The target was TusB, a sulfurtransferase complex subunit from Methanobacterium, and the binder was an antibody Fv.

Target sequence: MNIAFLVTKTPQEVSFKNFVQILKLYSDEHQIHLYLIGNGVYASVPGHDYTSLIAQDGTNLRISAFSGDLKARSISSSRMISSVEIFDNYDELVVDLMEKTDQVFSF

Starting design: VH: EVQLVESGGGLVQPDGSLRLSCAVSGYTFSKYDRMNWIRQTPGKGLEWVASVNSEGWAQYNPSVKGRITISRDGSKNTFYLQMNSLRAEDTAVYYCAKRKSRFSDPRLDVWGQGTLVTVSS VL: DIQLTQSPSSLSASVGDRVTITCRASKSLSAKKYNYLNWYQQKPGRAPKLLIYAASTLQSGVPSRFSGSGSGTHFTLTISSLQPEDFATYYCQQSWRLPLTFGQGTKVEIK

The site combined an exposed strand around Glu85 and Ile86, a helical patch around Leu70, and an acidic stretch from Asp88 to Asp102, interrupted by Lys100. Binder residues are marked HC (heavy chain) or LC (light chain) and numbered sequentially along each chain; unmarked residues belong to the target. All structures and changes in binding were computed, not measured.

## Round 1: HC D105P

HC D105P, in CDR-H3, was predicted to weaken binding greatly. The aspartate had only grazed Lys100, yet the variant could not be placed reliably on the target. Proline restricts the backbone, so it may have distorted the loop.

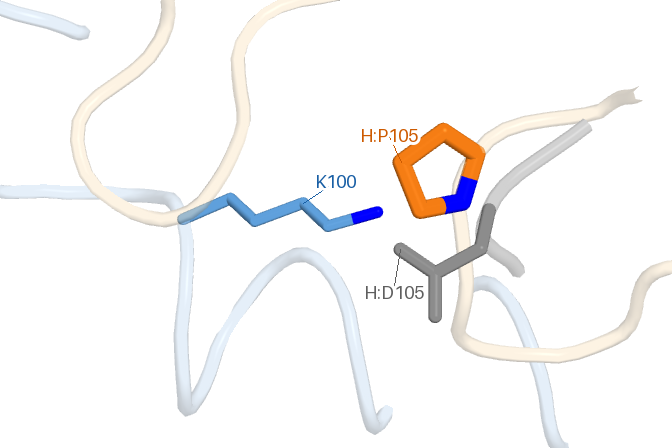
HC D105P is overlaid on the parent's pose near Lys100, with the old side chain gray, the new one orange and target residues blue. The close-ups each come from a single predicted structure, whose polar contacts are dashed; a bond that most other predictions lack is treated as absent in the text.

## Round 2: HC K31N

With HC K31N, in CDR-H1, predicted affinity increased. Lysine had rested against Asn89; asparagine kept that contact and added a hydrogen bond through its own backbone, perhaps because the loop settled more favorably. LC Tyr36 also gained contact with Arg62. This variant became the parent sequence.

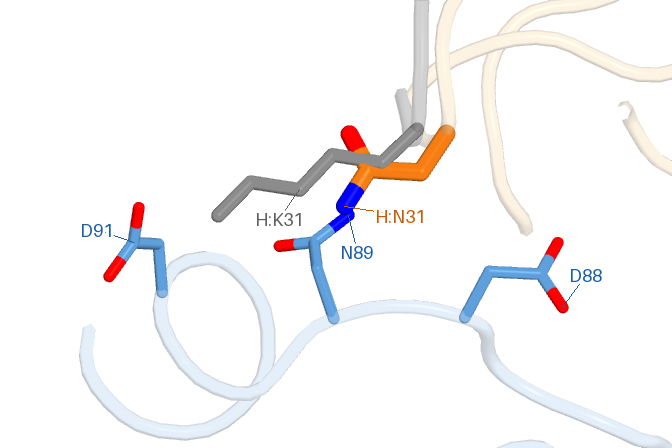
HC K31N is shown with Asp88, Asn89 and Asp91.

## Round 3: HC W57L

HC W57L, in CDR-H2, came out ahead in the prediction. Tryptophan had spread across Ser67, Leu70, Lys71, Ser76, Ser77 and Ile86, whereas leucine kept only Ser67, Leu70 and Ile86, suggesting that this largely hydrophobic patch was the part worth covering. Elsewhere, the HC Ser104 backbone gained a hydrogen bond to Lys100, and LC Tyr36 left Arg62. The mutation was carried forward.

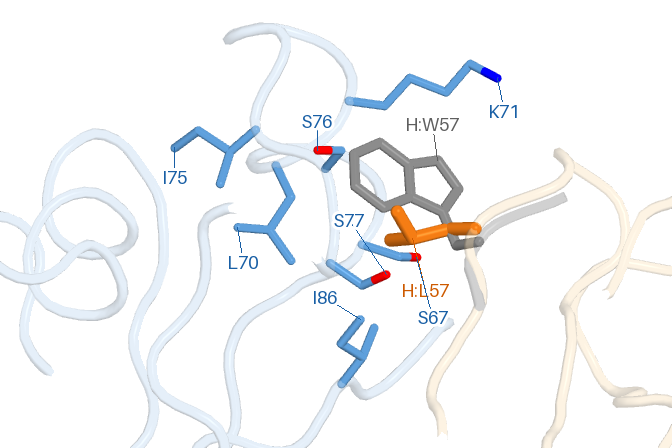
HC W57L is shown with Ser67, Leu70, Lys71 and Ile86.

## Round 4: HC R99K, HC S101L, HC S104L

Together, the CDR-H3 mutations HC R99K, HC S101L and HC S104L were predicted to diminish binding. The serines had hydrogen-bonded to Glu92, Asp96 and Lys100 between them; the leucines merely leaned on Glu92 and Val95. HC Lys99 lost the arginine's faint contact with Glu92. Trading hydrogen bonds for nonpolar bulk probably suited this acidic helix poorly, although no mutation was isolated.

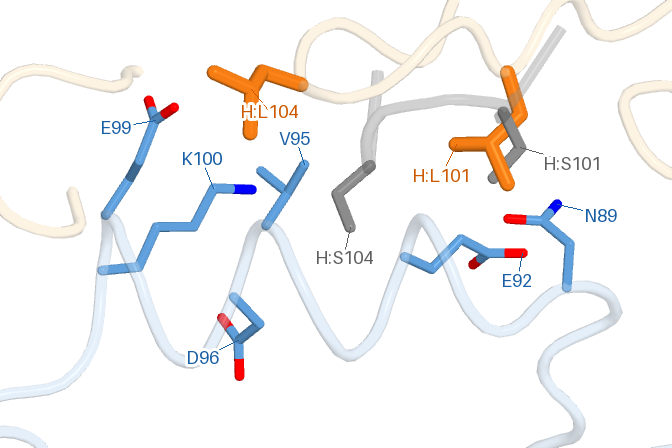
HC S101L and HC S104L are shown with Glu92, Val95, Asp96 and Lys100.

## Round 5: HC Y32K, LC K32D, LC R97Y

Combining HC Y32K, LC K32D and LC R97Y sharply decreased predicted affinity and left no trustworthy pose. HC Tyr32 had hydrogen-bonded to Asp91, LC Lys32 had formed a salt bridge with Asp102, and LC Arg97 had only skimmed the region around Asp57. Reversing the charge beside Asp102 was one plausible cause among several.

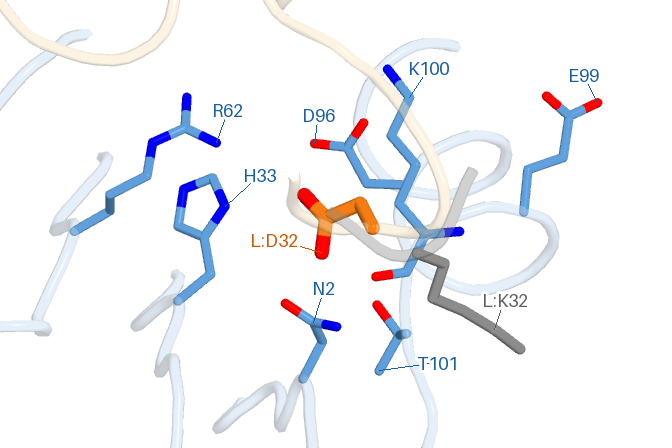
LC K32D is overlaid on the parent's pose near Glu99, Lys100 and Thr101.

## Round 6: HC A58F, HC S104T, LC S30F

The variant with HC A58F, HC S104T and LC S30F was expected to be a weaker binder. HC Phe58 simply kept the backbone hydrogen bond to Ser77, and LC Phe30 found no stable partner. HC Thr104 touched Val95 but lost the serine's hydrogen bonds. The LC Lys32 salt bridge and the LC Tyr36 bond to Lys100 also disappeared, apparently outweighing new CDR-H3 contacts with Glu85 and His33.

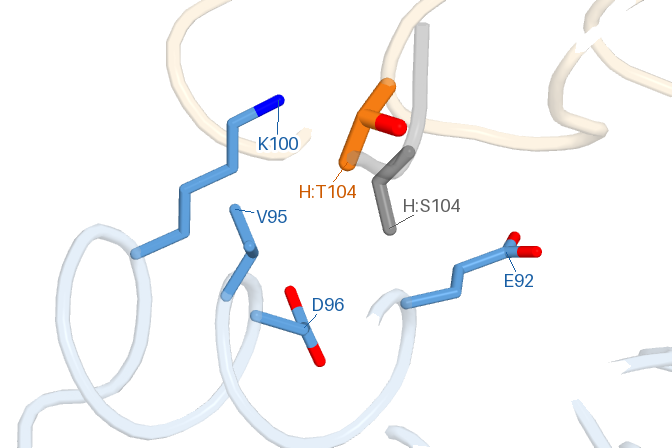
HC S104T is shown with Glu92, Val95, Asp96 and Lys100.

## Round 7: LC Y36K

LC Y36K, in CDR-L1, came out far behind in the prediction. Tyrosine had lain against Lys100 and hydrogen-bonded to it. Lysine instead put a positive charge near both Arg62 and Lys100, probably replacing attraction with repulsion.

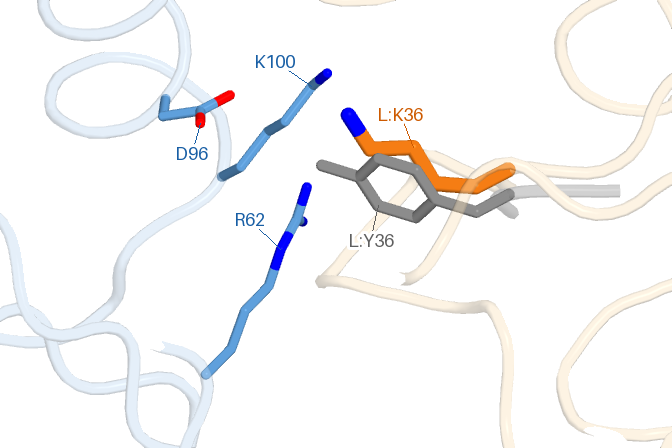
LC Y36K is shown with Arg62, Asp96 and Lys100.

## Round 8: LC L100W

Predicted affinity was essentially unchanged by LC L100W, in CDR-L3. Neither side chain engaged the target consistently. Elsewhere, HC Arg99 gained a salt bridge to Asp88, while some packing against Glu85 and Lys100 was lost. The parent sequence kept its leucine.

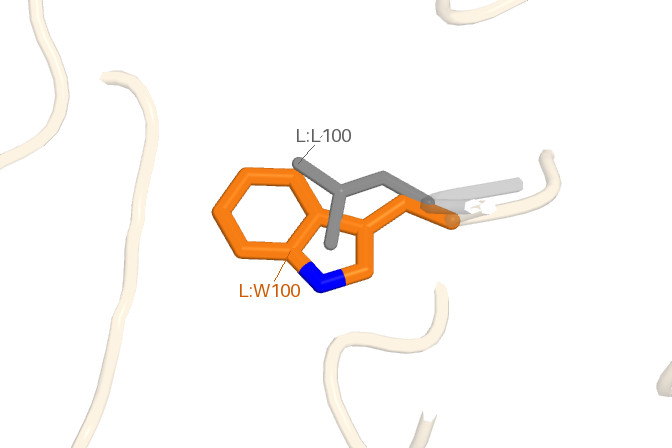
LC L100W is shown with no target residue close enough to draw.

## Round 9: HC Q59Y

HC Q59Y, in CDR-H2, was predicted to weaken binding. Glutamine had lain along Glu85 and Ile86 and hydrogen-bonded to the Ile86 backbone; tyrosine retained only the packing against Ile86. Although neighbors gained hydrogen bonds, the amide seemed the better match for an exposed strand.

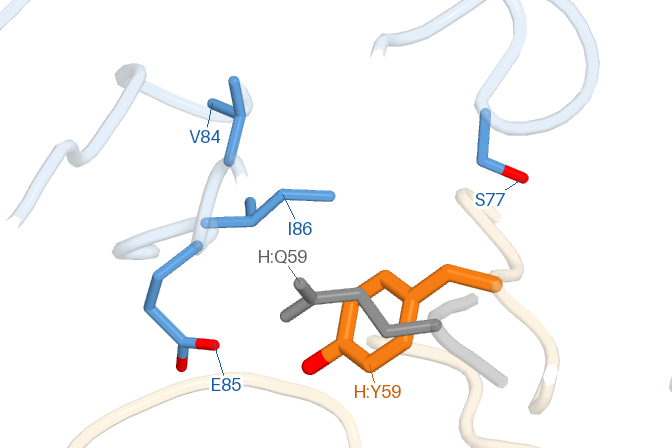
HC Q59Y is shown with Ser77, Val84, Glu85 and Ile86.

## Round 10: LC K32N

With LC K32N, in CDR-L1, predicted affinity decreased steeply. Lysine had reached along Lys100 and Thr101 to pair with Asp102, while the shorter, neutral asparagine touched only Lys100. HC Gln59 and HC Ser104 also lost hydrogen bonds, and new packing by HC Phe103 did not compensate. Both length and charge probably mattered here.

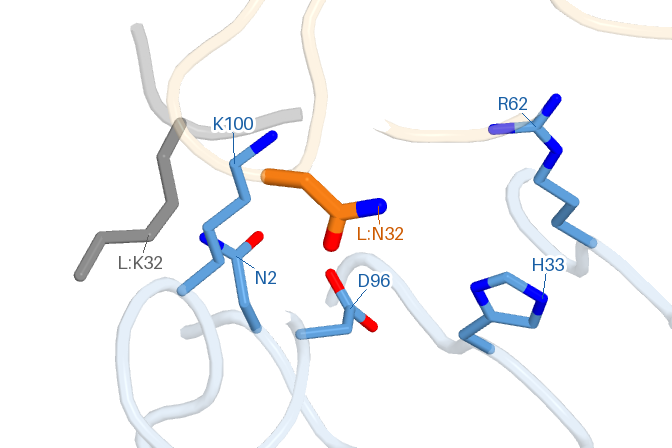
LC K32N is shown near Asn2, Arg62 and Lys100, with the parent overlaid on the new pose.

## Round 11: HC S104D, LC Y34F, LC Y36L

The combination of HC S104D, LC Y34F and LC Y36L came out behind in the prediction. HC Asp104 lost the serine's hydrogen bonds, possibly repelled by Glu92 and Asp96. LC Phe34 still met Lys100 and added Glu99, but LC Leu36 hardly reached Lys100. Either loss could have contributed.

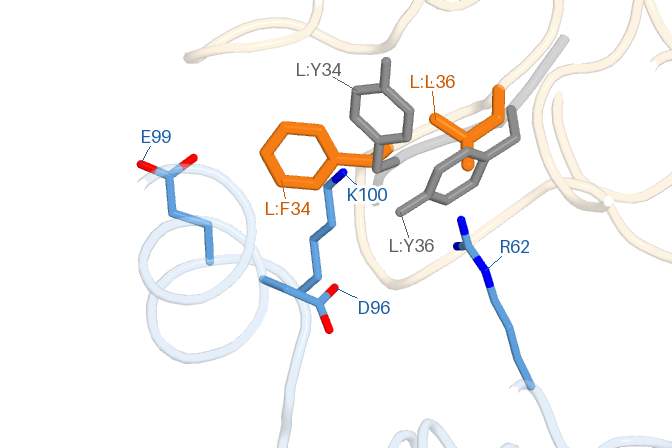
LC Y34F and LC Y36L are shown with Arg62, Asp96, Glu99 and Lys100.

## Round 12: HC E55S, HC L57Y, HC R102Y

HC E55S, HC L57Y and HC R102Y were jointly predicted to diminish binding. HC Ser55 preserved a backbone hydrogen bond to Lys71, and HC Tyr57 covered more surface than leucine, bonding to the Ile75 and Ser77 backbones. However, HC Tyr102 gave up a salt bridge with Asp91, and HC Gln59 lost its bond to Ile86.

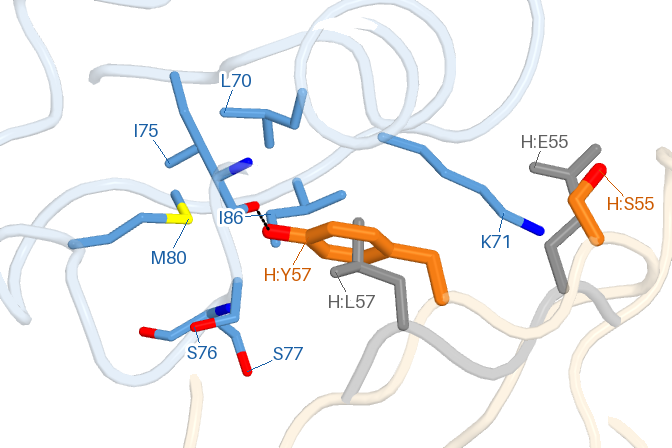
HC L57Y and HC E55S are shown with Leu70, Lys71, Ile75 and Ser77.

## Round 13: HC L57Y

On its own, HC L57Y came out level in the prediction. Tyrosine kept leucine's contacts and added hydrogen bonds to the Lys71 and Ile75 backbones, without net benefit, so leucine stayed. This suggested that the previous decrease arose from HC E55S, HC R102Y or the combination.

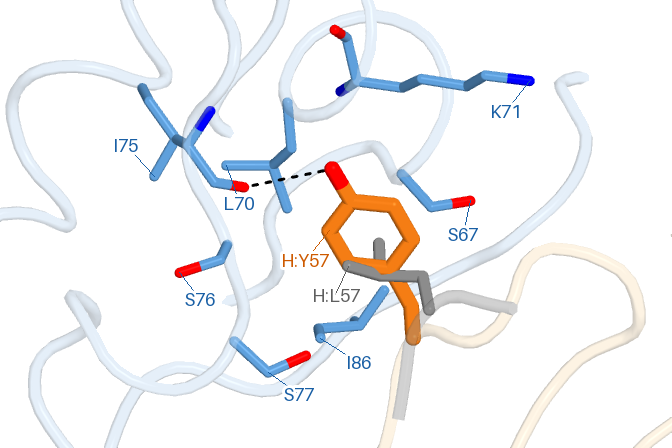
HC L57Y is shown with Ser67, Leu70, Lys71, Ile75 and Ile86.

## Round 14: LC L98W

LC L98W, in CDR-L3, was expected to give a weaker binder. Leucine had nestled against Glu85 and bonded to it through its backbone; tryptophan only brushed Ile86. HC Gln59 also loosened its hold on that strand, suggesting that the large ring disturbed the shared fit.

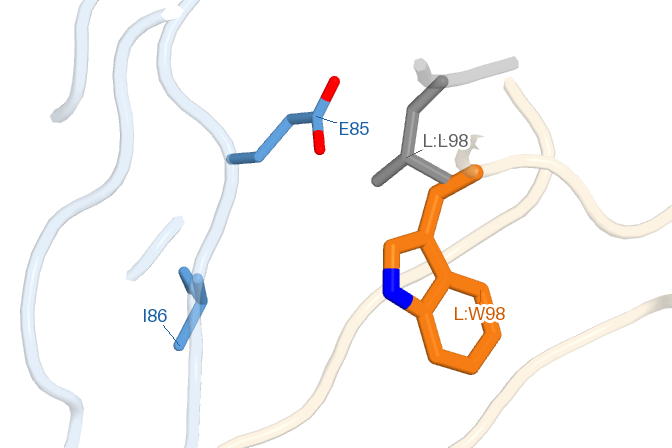
LC L98W is shown with Glu85 and Ile86.

## Round 15: HC R34K, HC R102K, LC S30K

Together, HC R34K, HC R102K and LC S30K were predicted to boost binding. HC Lys34, in CDR-H1, exchanged a salt bridge with Asp88 for a hydrogen bond to the Ile86 backbone. HC Lys102 lost the bridge to Asp91, and LC Lys30, like the serine before it, scarcely reached Asn2. Meanwhile, HC Gln59 gained a hydrogen bond to the Val84 backbone, and HC Ser104 added contacts with Val95 and Lys100. These gains may have outweighed the lost bridges, but no single mutation could be credited. All three were kept.

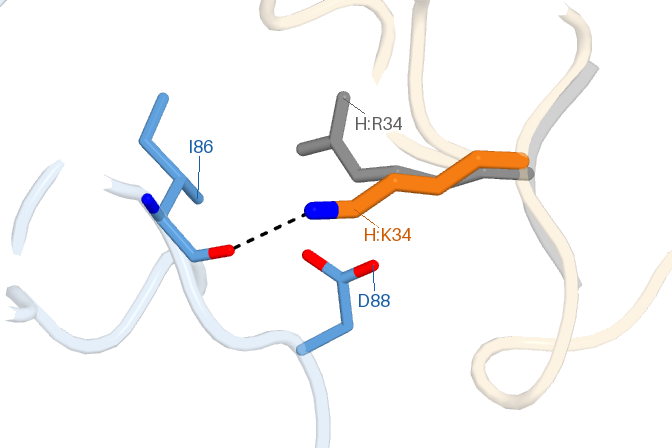
HC R34K is shown with Ile86 and Asp88.

## What the predictions favored

The best design carried HC K31N, HC R34K, HC W57L, HC R102K and LC S30K. It was predicted to bind far more strongly than the starting design, with a confidently modelled interface.

Final design: VH: EVQLVESGGGLVQPDGSLRLSCAVSGYTFSNYDKMNWIRQTPGKGLEWVASVNSEGLAQYNPSVKGRITISRDGSKNTFYLQMNSLRAEDTAVYYCAKRKSKFSDPRLDVWGQGTLVTVSS VL: DIQLTQSPSSLSASVGDRVTITCRASKSLKAKKYNYLNWYQQKPGRAPKLLIYAASTLQSGVPSRFSGSGSGTHFTLTISSLQPEDFATYYCQQSWRLPLTFGQGTKVEIK

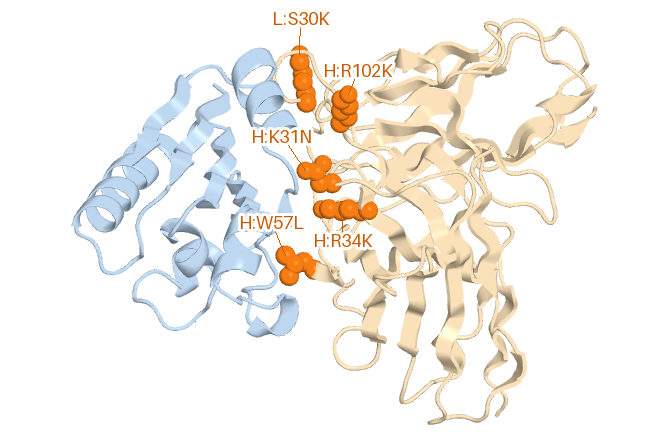
The final complex is shown with the target pale blue, the binder pale orange and the mutated side chains as orange spheres.

In CDR-L1, the predictions most clearly favored a long, positive side chain at LC 32 to reach Asp102, and tyrosine at LC 36 against Lys100. Along the Glu85–Ile86 strand, they preferred glutamine at HC 59 and leucine at LC 98. Asparagine suited HC 31 beside Asn89, and leucine or tyrosine suited the hydrophobic patch facing HC 57. Support for a small, polar serine at HC 101 and HC 104, and for lysine at HC 34, came only from combined mutations.

The predictions argued against proline at HC 105, positive charge at LC 36, a short neutral residue at LC 32, tryptophan at HC 57, and bulky aromatics along the strand. Overall, they favored well-placed polar groups and modest hydrophobic packing over simply covering more surface.